# Shaping a nanobody against a Fis-like protein

The target is a putative Fis-like DNA-binding protein from Gammaproteobacteria: MEATQQSAKVINIDNKIPTAIPLSTQVKQAIELYFSQLNGHDAAGLHAMVIGEVEKPLLEVTLQHAGYNQTKAAKVLGLSRSTLRKKLDQYGIS

The starting binder is a 119-residue nanobody: EVQLVESGGGLVQPGGSLTLSCAASGFTISTYYLAWYRQAPGKKRELVAGINSVGNIAYMDSVKGRFTISRDNAKNSVYLQMNSLRAEDTAVYYCAAAPTLFSTGNLYWGQGTLVTVSS

Modelled complex:
Amino acid sequence: MEATQQSAKVINIDNKIPTAIPLSTQVKQAIELYFSQLNGHDAAGLHAMVIGEVEKPLLEVTLQHAGYNQTKAAKVLGLSRSTLRKKLDQYGIS
Amino acid sequence: EVQLVESGGGLVQPGGSLTLSCAASGFTISTYYLAWYRQAPGKKRELVAGINSVGNIAYMDSVKGRFTISRDNAKNSVYLQMNSLRAEDTAVYYCAAAPTLFSTGNLYWGQGTLVTVSS
Repeated sequence: MEATQQSAKVINIDNKIPTAIPLSTQVKQAIELYFSQLNGHDAAGLHAMVIGEVEKPLLEVTLQHAGYNQTKAAKVLGLSRSTLRKKLDQYGIS
Repeated sequence: EVQLVESGGGLVQPGGSLTLSCAASGFTISTYYLAWYRQAPGKKRELVAGINSVGNIAYMDSVKGRFTISRDNAKNSVYLQMNSLRAEDTAVYYCAAAPTLFSTGNLYWGQGTLVTVSS
């Protein structure tokens, strides 16, 4: 699908949540469009690209909330501490 | 005015390399999903590579290992390093941007740069 585009279609940067479509539906529609644009080719790296869009800021904000205490952050996230450490390392979060 | 301007296309032999550049103006790319598409004559435009705002990358399988997408937020630019080029890579290459991976129904587009791979 090709978008017809004029100048400056800007989504407001003040963190508004799109009001018309649930997040799960937005993800489904985006991934369906993504595959359609590959013209029969497979994708490589899609899981990390999609999950990272959500997971990295989730980890960053939660760690900050926890005062950078990984044990506390892991509890809030519902993860083991070892799993949290692996994810932080994966995303380069200090 | 929002603009994406591609450069670096040209004629190259099979097995050769090219680096495509895309300079953005009128907006800051740092929070944007960025992608390269290509369109060969008589074919549909196809997604080649994408990079999200946090740096995760996905490729079309046939270019993985040969092409590398990167972003330089300080230079407001996106790049596509193309190695081991094949005749099938011949196309007009377009830089594209959207606020998020989830909003690619409304892409901003560059003008395109022609890559010809021919012996």

The site spans target helices and the loop between them. Numbering each chain sequentially, the nanobody's framework meets target Gln37 through Ala44, its CDR2 loop lies around target Met49, and CDR3 reaches target Val27, Ala30 and Val50. All structures and binding effects here come from computation, not experiment.

Each candidate modifies the working design, the best one so far.

## 1. S103T and G105Y

In CDR3, Ser103 has no lasting contact and Gly105 only grazes target Leu33. Do these replacements raise affinity, lower it or leave it alone?

They are predicted to be neutral and are set aside. Neither new side chain settles against the target, so the added bulk probably goes unused.

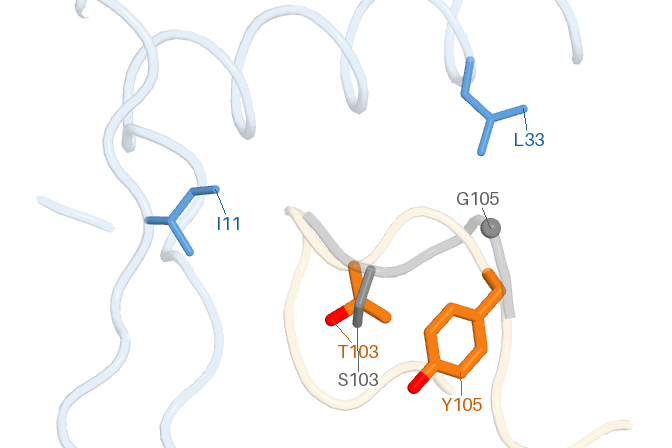
S103T and G105Y near target Ile11 and Leu33, with old side chains gray, new ones orange and target residues blue. Each close-up shows one of several predicted models, with close polar atoms joined by dashes; the description keeps to bonds found in a majority of the models.

## 2. Y108W

Tyr108 in CDR3 brushes target Ala8, Lys9 and Val10. Does a candidate with tryptophan here outperform the working design?

No, the two are predicted to perform alike, and tyrosine stays. The larger ring finds no steady partner on the target.

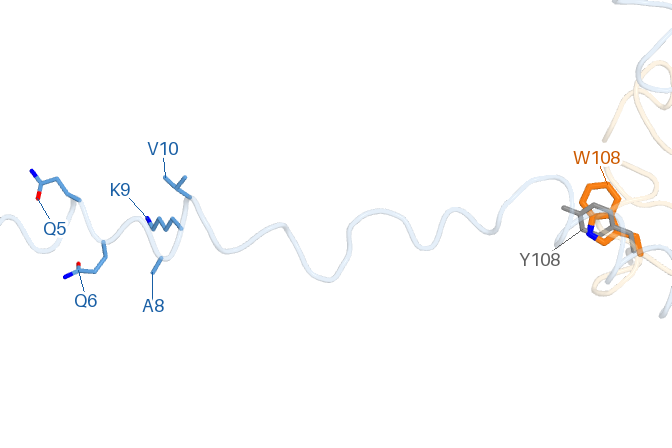
Y108W near target Ala8, Lys9 and Val10.

## 3. F102W and G105Y

In CDR3, Phe102 rests against target Val27, Ala30 and Glu53, while Gly105 skims Leu33. Does this candidate hold on as well as before?

Yes, about as well in the model, so neither replacement is kept. Trp102 trades target Ala30 for Leu23 and Val50, apparently an even exchange, and Tyr105 hardly engages.

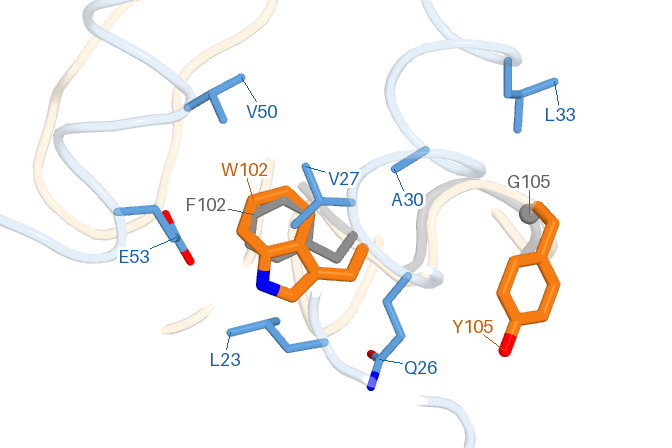
F102W and G105Y with target Leu23, Val27, Leu33 and Val50.

## 4. N52S and F102M

Asn52 in CDR2 hydrogen-bonds to target Glu53 and the Met49 backbone, while binder Phe102 covers target Val27 and Ala30. Would these replacements compromise the hold?

Likely so: predicted binding weakens, and no reliable pose emerges. Serine may be too short for those bonds, or methionine a poor stand-in for a flat ring. Both are dropped.

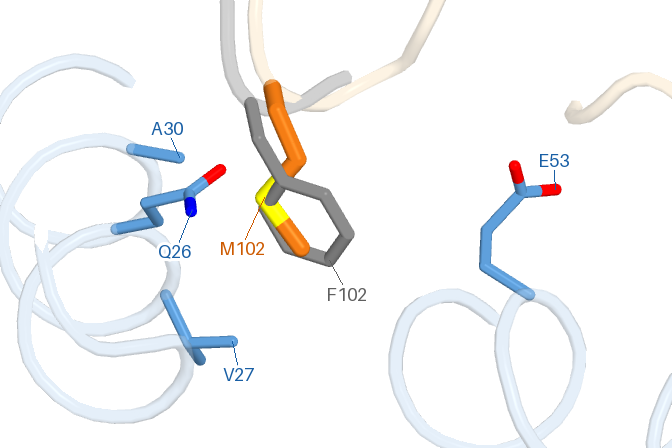
F102M near target Val27, Ala30 and Glu53.

## 5. N56L

Asn56 in CDR2 lies against target Ala48 and Met49. Does leucine bring stronger binding?

No, computed binding roughly matches the working design, which stands. Leu56 keeps both contacts and adds target Gly52 and Tyr91. A nonpolar side chain seems to fit here, though touching more does not guarantee a gain.

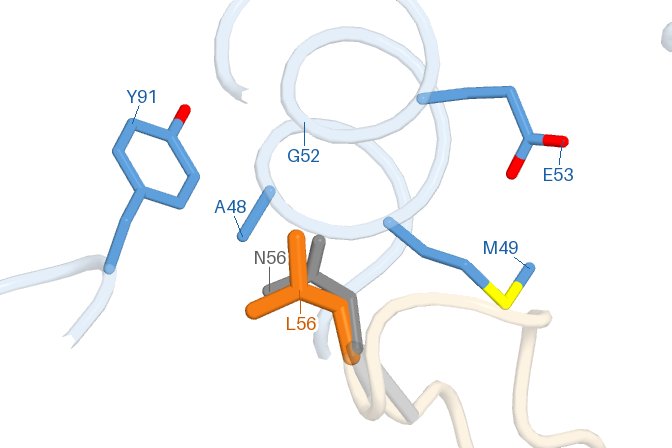
N56L with target Ala48, Met49, Gly52 and Tyr91.

## 6. N56T

Threonine now replaces the same asparagine beside target Ala48 and Met49. Is that helpful, harmful or neutral for affinity?

It is predicted to be very harmful and is discarded. There is no dependable pose to inspect. Unlike leucine, however, threonine branches at its beta carbon, next to the backbone, which may crowd the site or strain the loop.

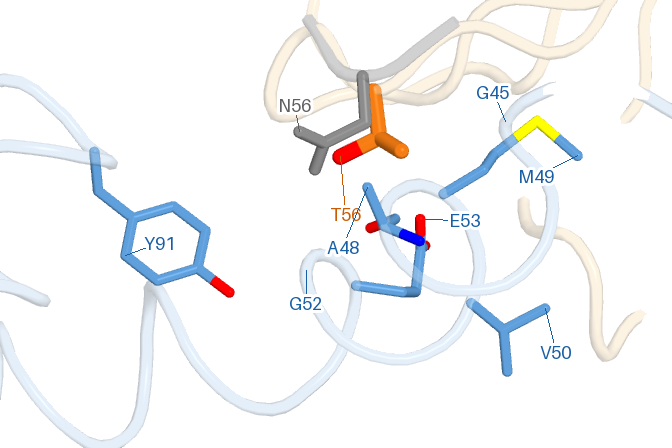
N56T laid onto the earlier design's pose, near target Ala48 and Met49.

## 7. N56V and F102L

Binder Asn56 touches target Ala48 and Met49, and binder Phe102 touches Val27, Ala30 and Glu53. Do valine and leucine outperform them?

No, the candidate is predicted to fall far short, has no trustworthy pose and is dropped. Valine shares threonine's branching, which fits the previous inference, but losing the ring at 102 could also matter.

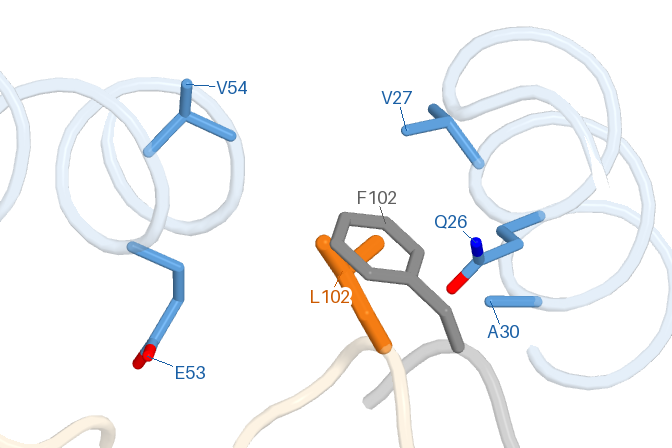
F102L near target Val27, Ala30 and Glu53.

## 8. N52V and N56F

Both CDR2 asparagines touch target Met49, and Asn52 hydrogen-bonds to its backbone and to Glu53. Does the binder hold on as well with nonpolar residues instead?

Yes, about equally in the model, so the working design stands. Val52 meets target Met49 and Glu53 without hydrogen bonds, and Phe56 adds Gly52 and Tyr91. That packing may offset the missing bonds and two other losses: binder Tyr33 leaves target Met49, and Phe102 leaves Glu53.

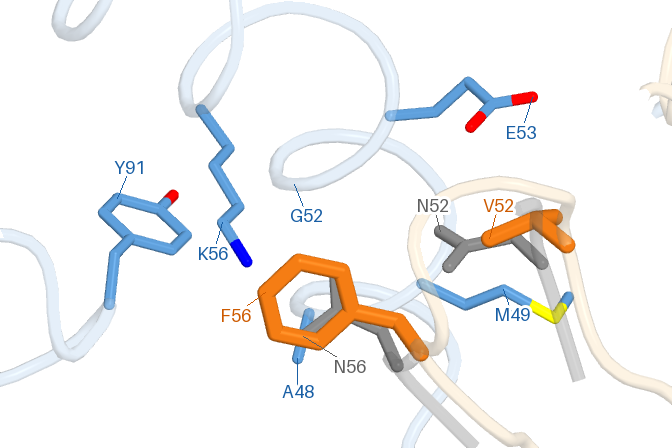
N52V and N56F with target Met49, Gly52, Glu53 and Tyr91.

## 9. S53R and F102I

Ser53 in CDR2 just reaches target Glu53, which binder Phe102 touches along with Val27 and Ala30. Would this pair loosen the hold?

Probably: modelled binding is weaker, and both are dropped. The pose is too uncertain to explain why, but every candidate so far without an aromatic residue at 102 has suffered, always alongside another replacement.

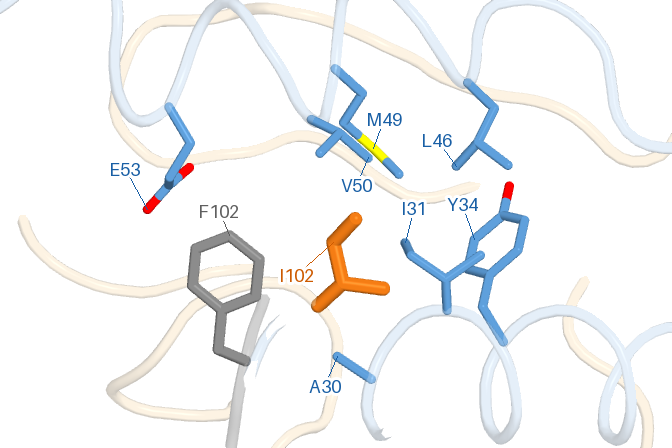
F102I laid onto the earlier design's pose, near target Ala30, Val50 and Glu53.

## 10. N56R and G105T

Binder Asn56 sits on target Ala48 and Met49, and Gly105 lies at the edge of target Leu33. Do these replacements strengthen binding?

No, predicted binding weakens, with no convincing pose, and neither is kept. Arginine's charge may suit this largely nonpolar patch poorly, or threonine may restrict CDR3.

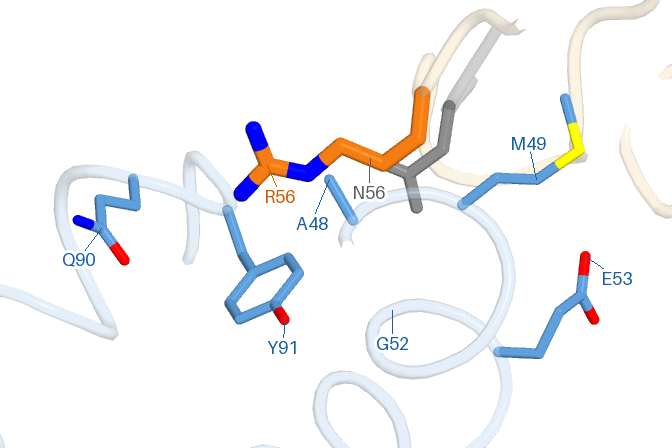
N56R near target Ala48, Met49 and Tyr91.

## 11. T104I

Thr104 in CDR3 makes only glancing contact with target Leu33 and Gln37. Does isoleucine enhance affinity, reduce it or do neither?

It enhances predicted affinity, and T104I enters the working design. Ile104 nestles against target Leu33 and Tyr34, although binder Phe102 loses Glu53. Exchanging a hydroxyl for more hydrocarbon probably covers these hydrophobic side chains better.

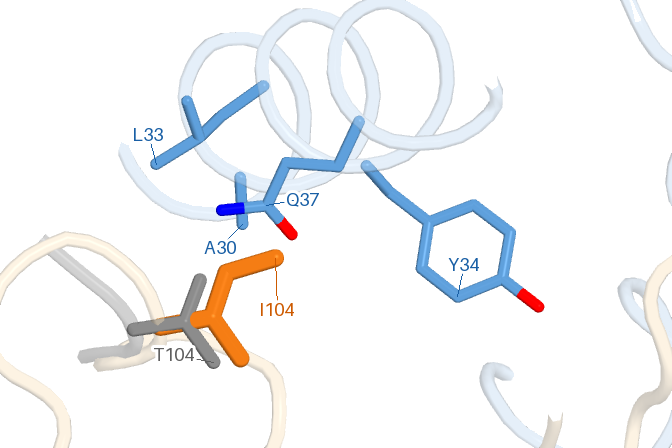
T104I with target Leu33, Tyr34 and Gln37.

## 12. V54A and L101F

Val54 in CDR2 touches target Gly52 and Lys56, while Leu101 in CDR3 now touches Tyr34, Met49 and Val50. Does this candidate outperform the working design?

Yes, it is predicted to, and both replacements carry forward. Ala54 adds target Tyr91. Phe101 adds target Leu46 and Glu53, bonding to the latter through its own backbone, and Phe102 regains Glu53. Alanine may let CDR2 sit closer while the ring fills more space, but their effects are not separated.

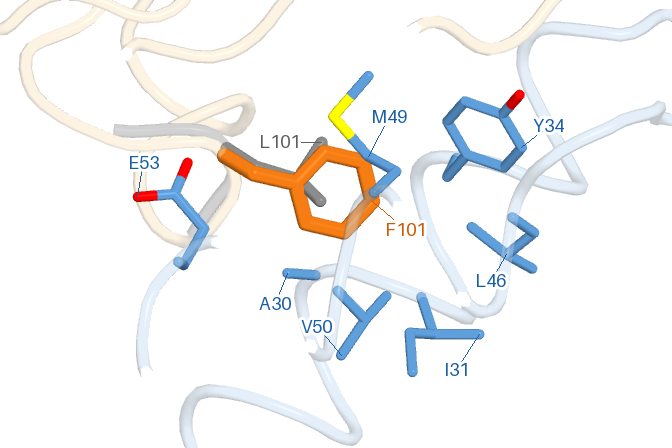
L101F among target Tyr34, Leu46, Met49, Val50 and Glu53.

## 13. Y59M and F101L

Tyr59 in CDR2 pairs backbone to backbone with target Ala44, and binder Phe101 sits among Tyr34, Leu46, Met49, Val50 and Glu53. Does the hold survive replacing both?

Yes, it is computed to be about the same, so the working design stands. Both backbone bonds persist, though Leu101 loses target Tyr34 and Leu46 and some framework contacts shift. The ring at 101 may thus be dispensable, hinting that V54A contributed to the previous gain.

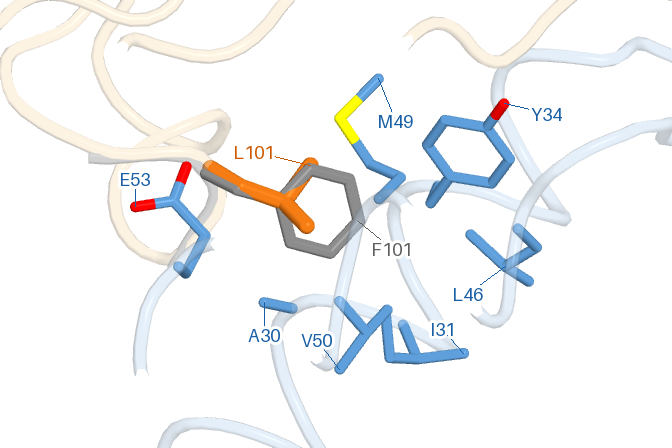
F101L among target Tyr34, Leu46, Met49 and Val50.

## 14. Y33I

Tyr33 in CDR1 leans on target Met49. Would isoleucine compromise the hold?

Yes, severely in the model, so tyrosine stays. Ile33 still touches target Met49, and small gains and losses elsewhere do not explain the drop. The ring might help support the neighboring binder loops.

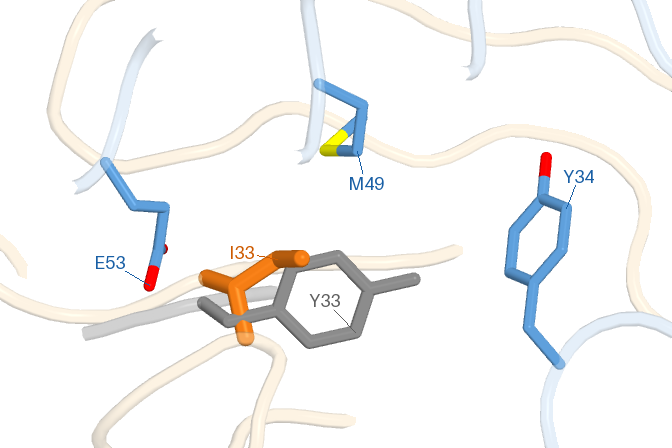
Y33I near target Tyr34, Met49 and Glu53.

## 15. A58I and G105F

Ala58 in CDR2 fits against target Gly45 and Met49, while binder Gly105 grazes Leu33. Do larger side chains bring stronger binding?

No, predicted binding is far weaker, and both are discarded. Ile58 adds target Tyr34, and Phe105 meets Gln29 and Leu33, but the framework loses packing against target Gln37, Leu38 and Asn39. The extra bulk may wedge that edge of the interface open.

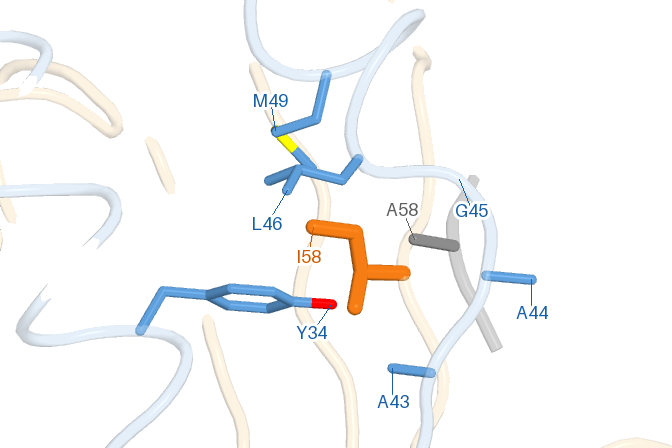
A58I with target Tyr34, Gly45 and Met49.

## 16. I29V and N56M

Ile29 in CDR1 has no stable target contact, and binder Asn56 still rests on Ala48 and Met49. Does affinity rise, fall or stay level?

It is predicted to rise, and both replacements join the working design. Met56 keeps target Ala48 and exchanges Met49 for Gln90 and Tyr91, while binder Phe101 loses Leu46. Methionine's flexible reach is a plausible cause, though Val29, still out of contact, could act indirectly.

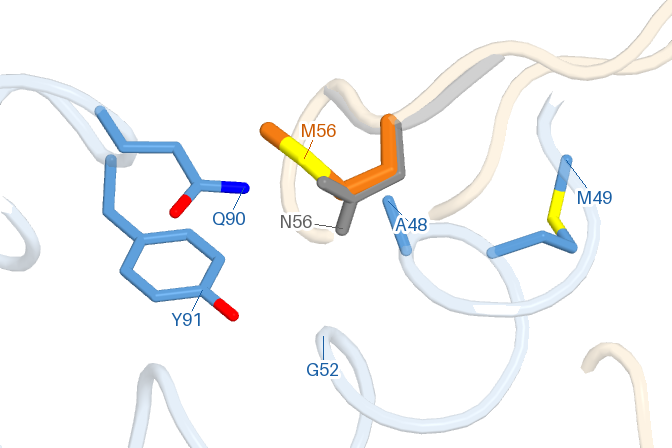
N56M with target Ala48, Gln90 and Tyr91.

## 17. M56V and F101I

Binder Met56 spans target Ala48, Gln90 and Tyr91, and Phe101 covers target Tyr34, Met49, Val50 and Glu53. Do valine and isoleucine outperform them?

No, they are predicted to do far worse and are dropped. Val56 retreats to target Ala48 and Met49, and Ile101 loses Val50. Beta branching at 56 again accompanies a large loss, though either replacement may contribute.

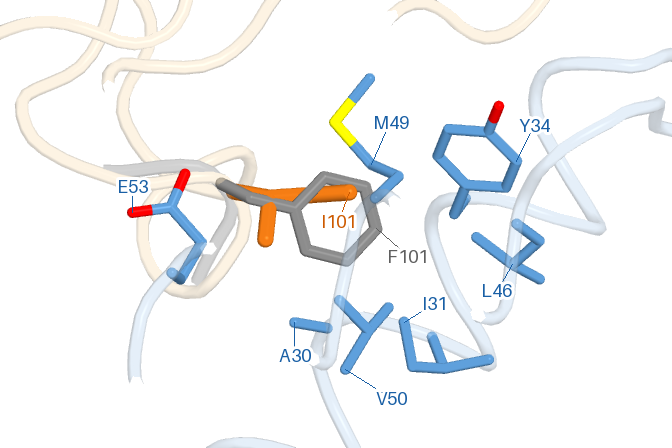
F101I among target Tyr34, Met49, Val50 and Glu53.

## 18. N52D and S53G

Binder Asn52 bonds to the target's Met49 backbone and touches Glu53, while binder Ser53 brushes Glu53 and Lys56. Does this candidate hold on as well as before?

No, its predicted hold is weaker despite added contacts elsewhere, and it is set aside. Asp52 loses the hydrogen bond and puts a negative charge beside target Glu53, probably repelling it. Glycine may also loosen CDR2.

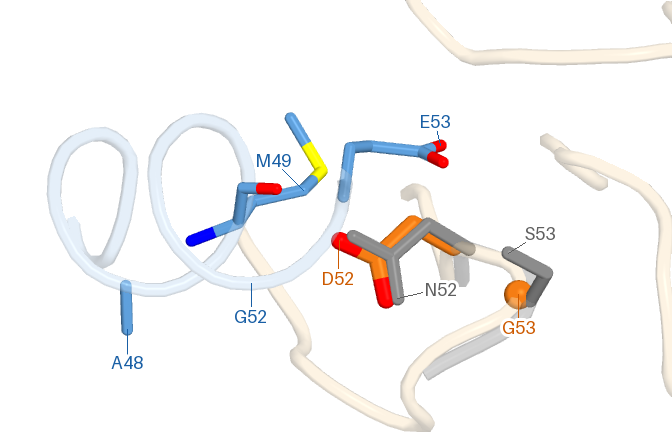
N52D and S53G near target Met49 and Glu53.

## What the target asks of a binder

The best design carries I29V, V54A, N56M, L101F and T104I, and is predicted to bind far better than the start, with a confidently modelled interface: EVQLVESGGGLVQPGGSLTLSCAASGFTVSTYYLAWYRQAPGKKRELVAGINSAGMIAYMDSVKGRFTISRDNAKNSVYLQMNSLRAEDTAVYYCAAAPTFFSIGNLYWGQGTLVTVSS

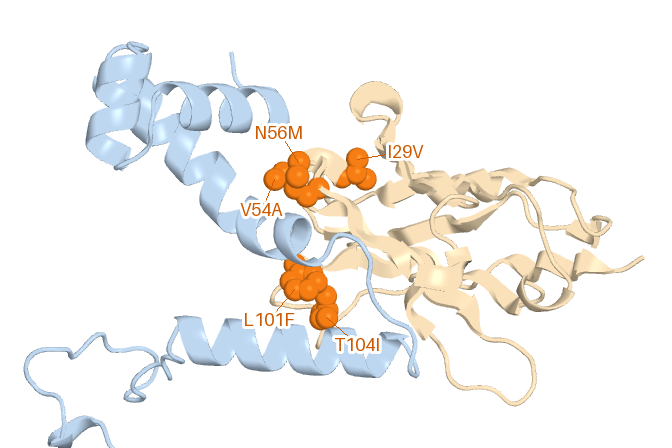
The final complex, with the target pale blue, the binder pale orange and side chains that differ from the start as orange spheres.

The predictions favor a hydrophobic CDR3: isoleucine at 104 against target Leu33 and Tyr34, phenylalanine or leucine at 101 over Met49 and Val50, and probably an aromatic ring at 102 by Val27. In CDR1, they strongly prefer tyrosine to isoleucine at 33.

In CDR2, they lean toward small residues at 54 and 58, an uncharged residue such as asparagine at 52, and a long, flexible, nonpolar side chain at 56 that reaches target Gln90 and Tyr91. Binder Tyr37, Lys44, Leu47, Tyr59 and Asp61 supply hydrogen bonds along the target from Gln37 to Ala44, mostly through the backbone.

The features to avoid, inferred largely from paired replacements, are beta branching or positive charge at 56, negative charge beside target Glu53, and bulk that lifts the framework away from the target's loop.